Varying a nanobody against a polymerase beta nucleotidyltransferase domain

The target is a polymerase beta nucleotidyltransferase domain-containing protein from Bacteria candidate phyla.

Target sequence: MSKADVKKIVKKYAKNLHKSDFPFSAIYLFGSHVTGKARKWSDIDVAVISNKLKGNKEKNILRLWQLRRDIDTRIEPLGFTVREFQNDEDPMVYEIRKTGIRIM

Starting nanobody, numbered sequentially along the chain: QLQLVESGGGLVQPGGSLRLSCEASGFTVEDYIMAWYRQAPGKQRELVAFIRRGHITIYADSVKGRFTISRDNAKNTVYLQMNSLRPEDTAIYYCAKSKDKKEGFGLGYWGKGTPVTVSS

All structures and binding effects here are computed predictions, not experimental measurements.

Problem: What does I33→L do in the nanobody's first binding loop, CDR1?

Solution: It is predicted to stabilize the complex. Leucine rests against target P91 and M92 just as isoleucine does, so the gain may come from a better-fitting shape. This variant becomes the incumbent, the design on which the next step builds.

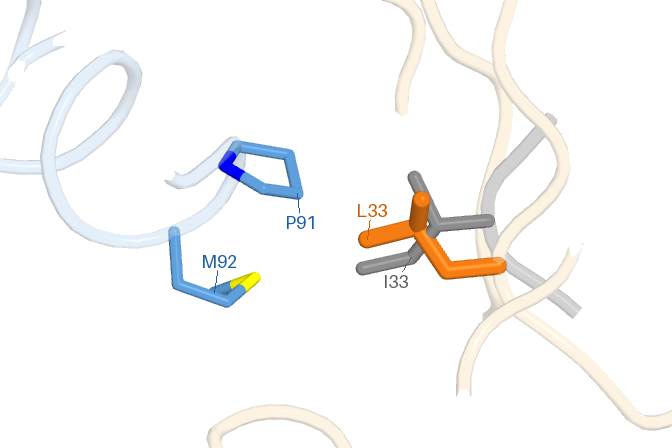
I33→L beside target P91 and M92, with the old side chain gray, the new one orange and target residues blue. Here and below, any dashes link polar atoms that lie close in one sampled model; the discussion ignores those that don't recur across predictions.

Problem: How does L107→M fare in CDR3?

Solution: The variant is predicted to bind more tightly and becomes the incumbent. Both side chains meet target P91, but flexible methionine may settle around the ring more easily. Nanobody L47 also gains contact with that proline.

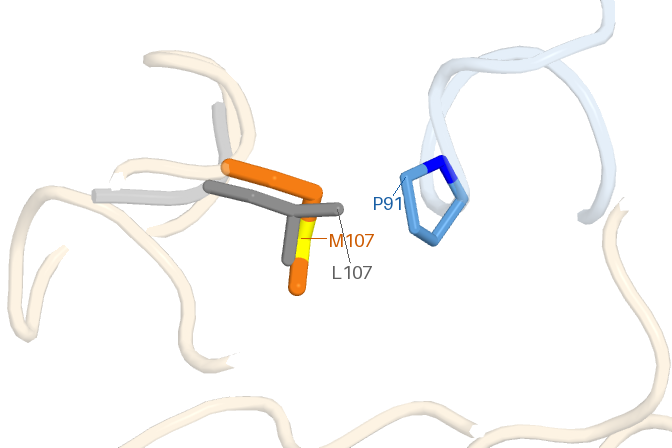
L107→M beside target P91.

Problem: What happens with Y59→W in CDR2?

Solution: It is predicted to destabilize the complex greatly, so Y59 stays. The tyrosine's backbone hydrogen-bonds to target K98. The larger ring may disturb that arrangement, but the variant cannot be placed reliably on the target, leaving the cause uncertain.

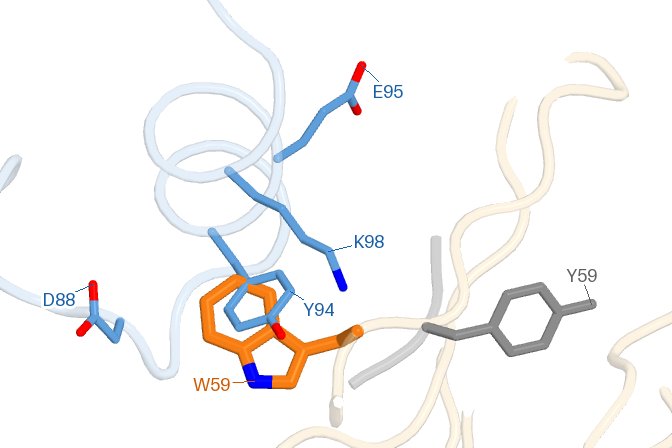
Y59→W laid onto the earlier design's pose, near target D88, Y94, E95 and K98.

Problem: What about G104→W in CDR3?

Solution: Predicted binding is about the same, and the incumbent stands. Glycine only grazes the target, whereas tryptophan lies against target L78, F80, D90, P91 and M92 and hydrogen-bonds to D90. Losses elsewhere may offset this: nanobody E103 leaves target L78 and M92, and nanobody R45 loses its salt bridge to target E89.

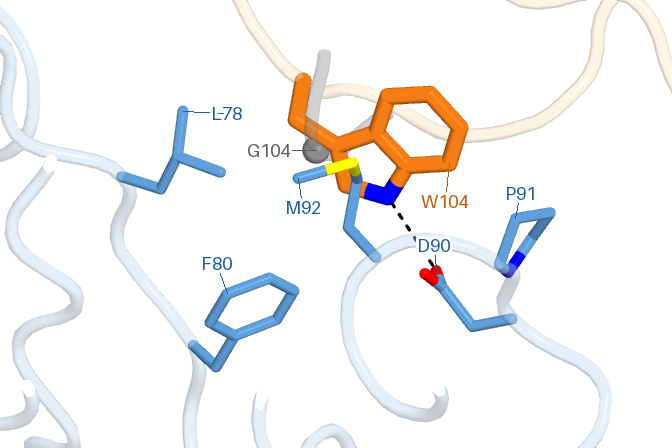
G104→W among target L78, F80, D90, P91 and M92.

Problem: How does F50→W in CDR2 affect binding?

Solution: The variant is predicted to bind much more weakly and is dropped. Tryptophan keeps phenylalanine's contacts with target P91 and E95 and adds Y94. However, nanobody I58 loses target Y94 and nanobody Y59 loses its bond to target K98, suggesting that the larger ring displaces its neighbors.

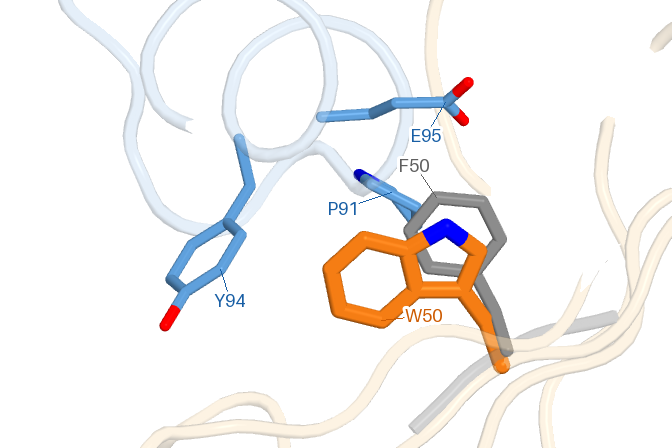
F50→W beside target P91, Y94 and E95.

Problem: What follows from R53→H in CDR2?

Solution: A large destabilization is predicted, so R53 remains. Arginine only brushes target E76, and histidine makes no lasting contact. So small a change explains little, though losing a positive charge near an acidic residue could matter.

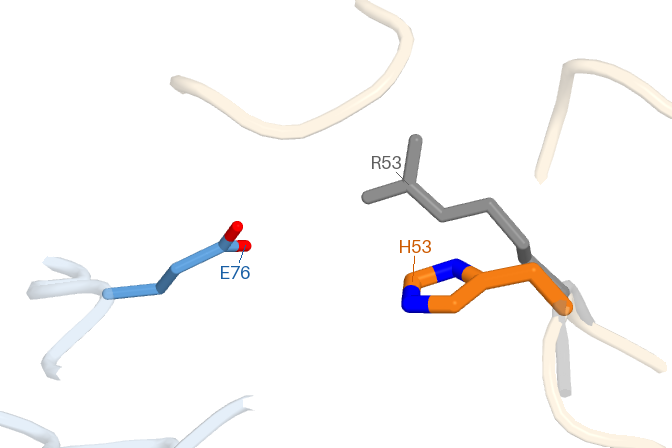
R53→H near target E76.

Problem: What do F50→V and I58→A do together in CDR2?

Solution: They are predicted to destabilize the complex severely, and neither is kept. The original pair covers target P91, Y94 and E95, while the variant has no dependable modelled position. Shrinking both probably removes too much nonpolar surface, but their effects cannot be separated.

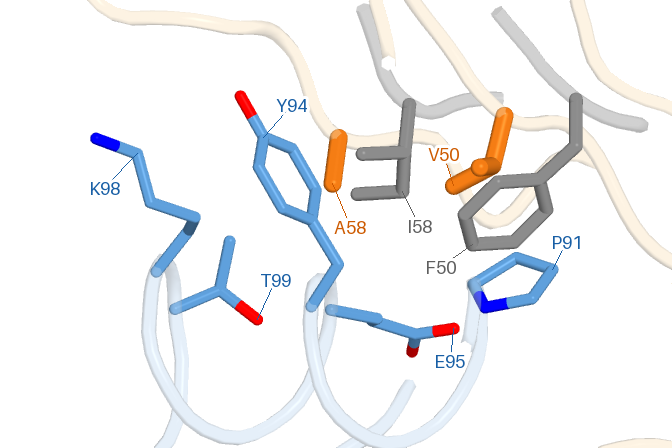
F50→V and I58→A near target P91, Y94, E95, K98 and T99.

Problem: How does G104→V fare in CDR3?

Solution: Much weaker binding is predicted, and glycine stays. Valine finds no stable partner where glycine skims the surface, and nanobody E103 loses target L78. Size alone is an unlikely cause, since tryptophan is tolerated. Valine may constrain the loop without earning contacts in return.

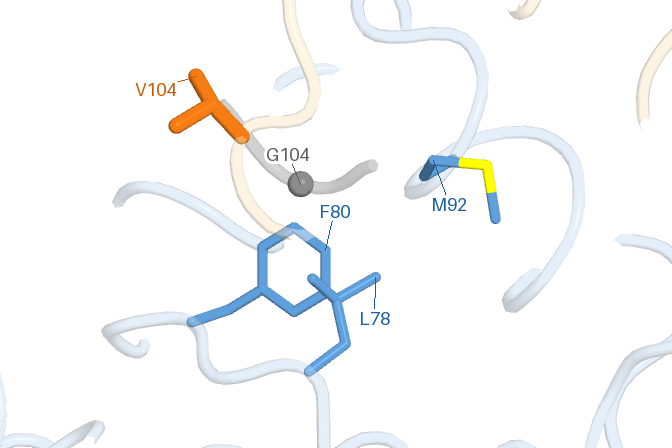
G104→V near target L78, F80 and M92.

Problem: What comes of pairing E103→Y with G104→I in CDR3?

Solution: The pair is predicted to stabilize the complex, giving a new incumbent. Where glutamate lies against target L78 and M92, tyrosine meets M92 and hydrogen-bonds to D90, a partner that should suit a neutral hydroxyl better than another acid. Isoleucine replaces glycine's faint contacts by leaning on target K57 and I61, and its backbone bonds to K57. Nanobody F105 also gains target E58. This hold on a helix may supply what valine lacks, though neither mutation can be credited alone.

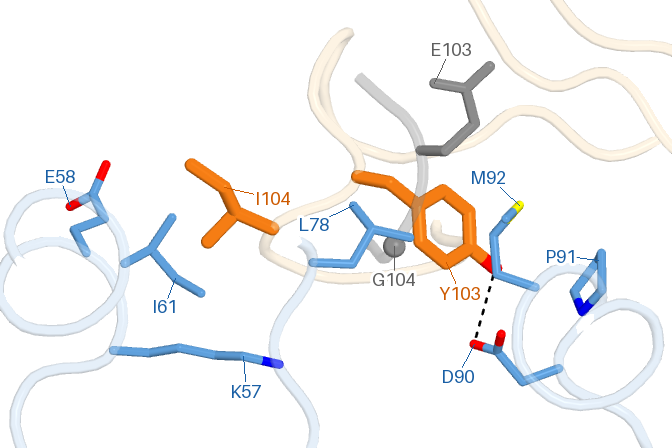
E103→Y and G104→I with target residues including K57, I61, D90 and M92.

Problem: What does R52→H do in CDR2?

Solution: The variant is predicted to bind far more weakly and is set aside. Arginine lies along target M92 and forms a salt bridge with E95. Histidine, shorter and mostly uncharged, maintains neither interaction.

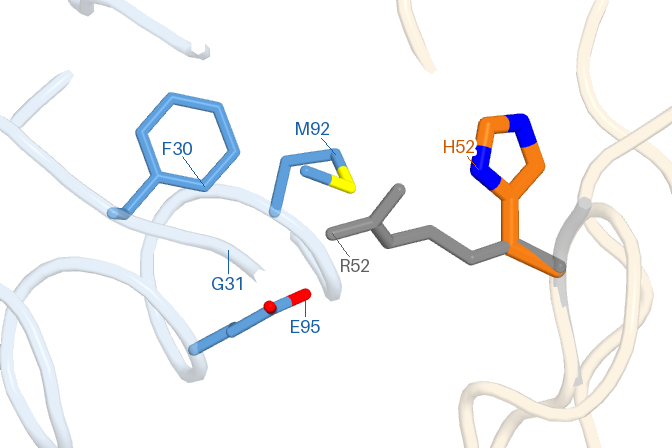
R52→H near target F30, G31, M92 and E95.

Problem: What is the effect of I58→L in CDR2?

Solution: Predicted stability is essentially unchanged, so I58 is retained. Both isomers sit against target Y94 and E95, suggesting that either branching pattern serves here.

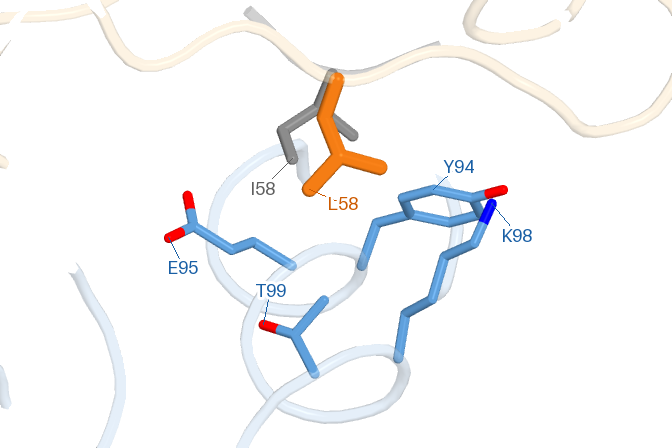
I58→L near target Y94, E95, K98 and T99.

Problem: How do F105→S and M107→D fare together in CDR3?

Solution: They are predicted to destabilize the complex sharply, and the incumbent holds. Phenylalanine's contacts with target K57 and E58 vanish, as does methionine's with P91, and nanobody I104 lets go of target K57. Short polar side chains probably cover these surfaces poorly, and aspartate may also be repelled by nearby target acids. Either mutation could dominate.

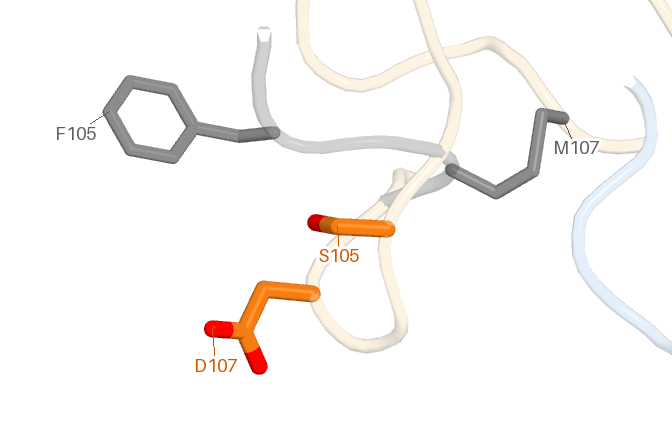
F105→S and M107→D, with the old binder laid onto the new pose.

Problem: What about K102→S with Y103→N in CDR3?

Solution: This variant is predicted to bind more weakly and is not kept. Position 102 hardly reaches target L78 with either residue. Asparagine at 103 still meets target M92 but loses tyrosine's hydrogen bond and packing with D90. That is a plausible cause, although removing the lysine's charge may contribute.

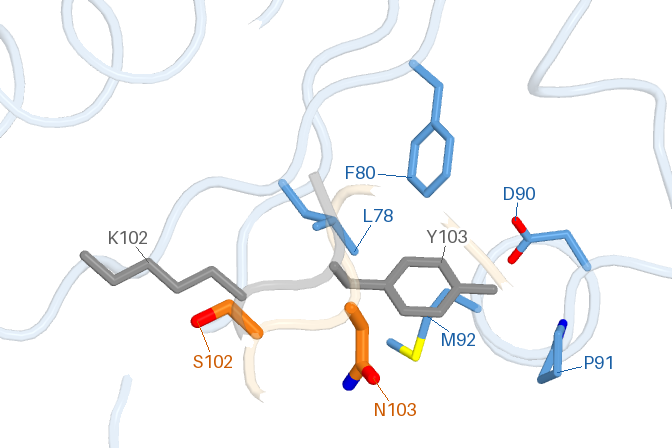
K102→S and Y103→N near target L78, F80, D90, P91 and M92.

Problem: What happens when T57→I in CDR2 joins G106→S in CDR3?

Solution: Binding is predicted to be far weaker, and both are discarded. Before and after, position 57 has no consistent target contact and position 106 only skims target D90. Yet the nanobody shifts, and its Y103 loses target D90. The effect seems indirect, perhaps arising from altered loop shape, and cannot be assigned to one mutation.

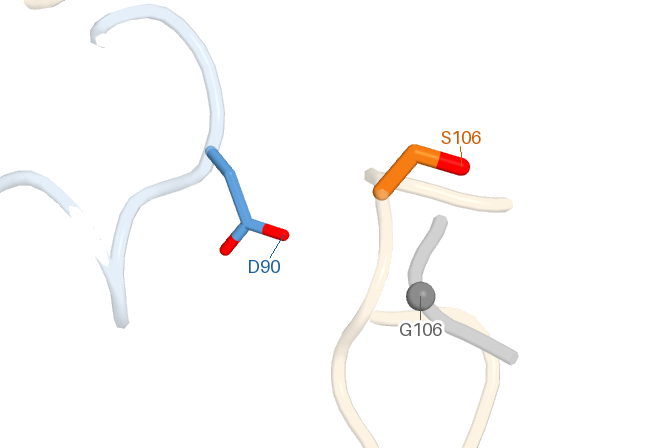
G106→S near target D90.

Problem: How does F50→V in CDR2 combine with Y103→I in CDR3?

Solution: The combination is predicted to destabilize the complex greatly and is dropped. Valine still touches target P91 and isoleucine still touches M92, but tyrosine's bond to D90 is gone. Nanobody I104 also loses its bond to target K57, and nanobody F105 leaves target E58. A loosened CDR3 may be responsible, as may the smaller residue at 50.

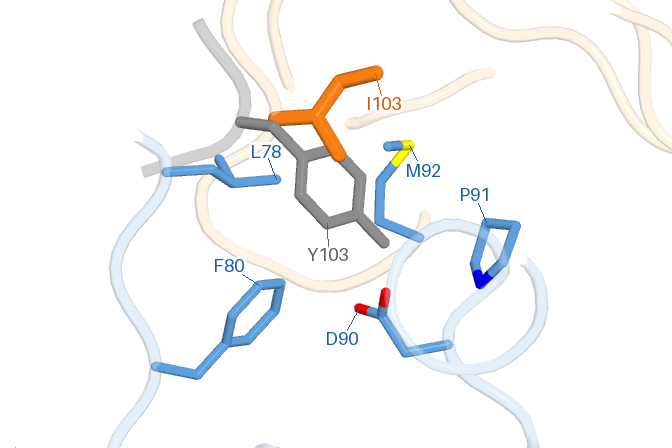
Y103→I near target L78, F80, D90, P91 and M92.

Problem: What follows from R52→M in CDR2?

Solution: The variant is predicted to bind much more weakly, so arginine stays. Methionine makes only glancing contact with target M92 and cannot form the salt bridge to E95. Together with the histidine result, this suggests that the position needs both reach and positive charge.

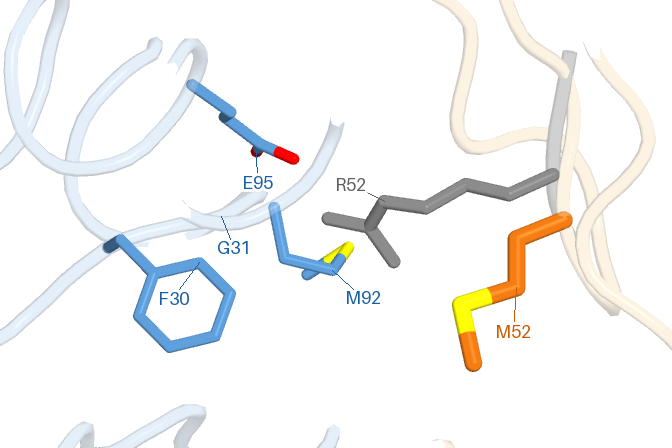
R52→M near target F30, G31, M92 and E95.

Problem: What does F105→Y do in CDR3?

Solution: Predicted binding stays about level, and the incumbent remains. Tyrosine keeps the contact with target E58 and adds a hydrogen bond to it, but gives up phenylalanine's contact with target K57. The changes may simply cancel.

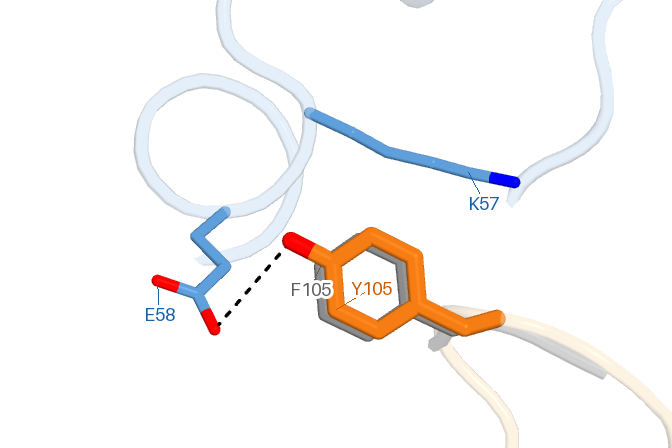
F105→Y beside target K57 and E58.

The best design of the series carries I33→L, E103→Y, G104→I and L107→M, and is predicted to bind far more tightly than the start, with a confidently modelled interface.

Its sequence: QLQLVESGGGLVQPGGSLRLSCEASGFTVEDYLMAWYRQAPGKQRELVAFIRRGHITIYADSVKGRFTISRDNAKNTVYLQMNSLRPEDTAIYYCAKSKDKKYIFGMGYWGKGTPVTVSS

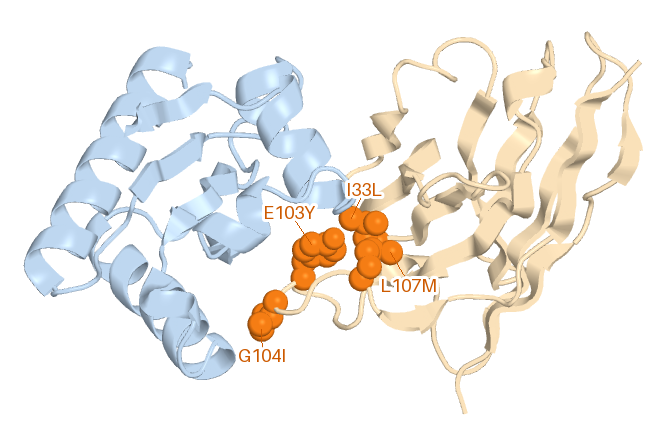
The whole final complex, with the target pale blue, the nanobody pale orange and side chains that differ from the start as orange spheres.

The predictions favor a binder that surrounds target P91, M92 and Y94 with well-fitted nonpolar side chains. On the nanobody, that means leucine at 33, methionine at 107, phenylalanine at 50, and isoleucine or leucine at 58. The target's acidic residues appear to call for long, positive partners: in the best design, nanobody R52 pairs with target E95, and nanobody R53 with target D43 and E76. Framework residues Y37 and L47 hydrogen-bond to target E89, and framework D61 pairs with target K98, although no step varies these three.

In CDR3, the predictions favor tyrosine at 103 for target D90 together with isoleucine at 104 for target K57 and I61, followed by an aromatic ring at 105 against target E58. They disfavor tryptophan at 50 or 59, replacing either arginine, and valine at 104 alongside E103. Paired mutations that shrink the main packing residues also fare poorly, as does T57→I with G106→S. Extra contacts alone do not ensure tighter predicted binding, so check what a new side chain costs its neighbors.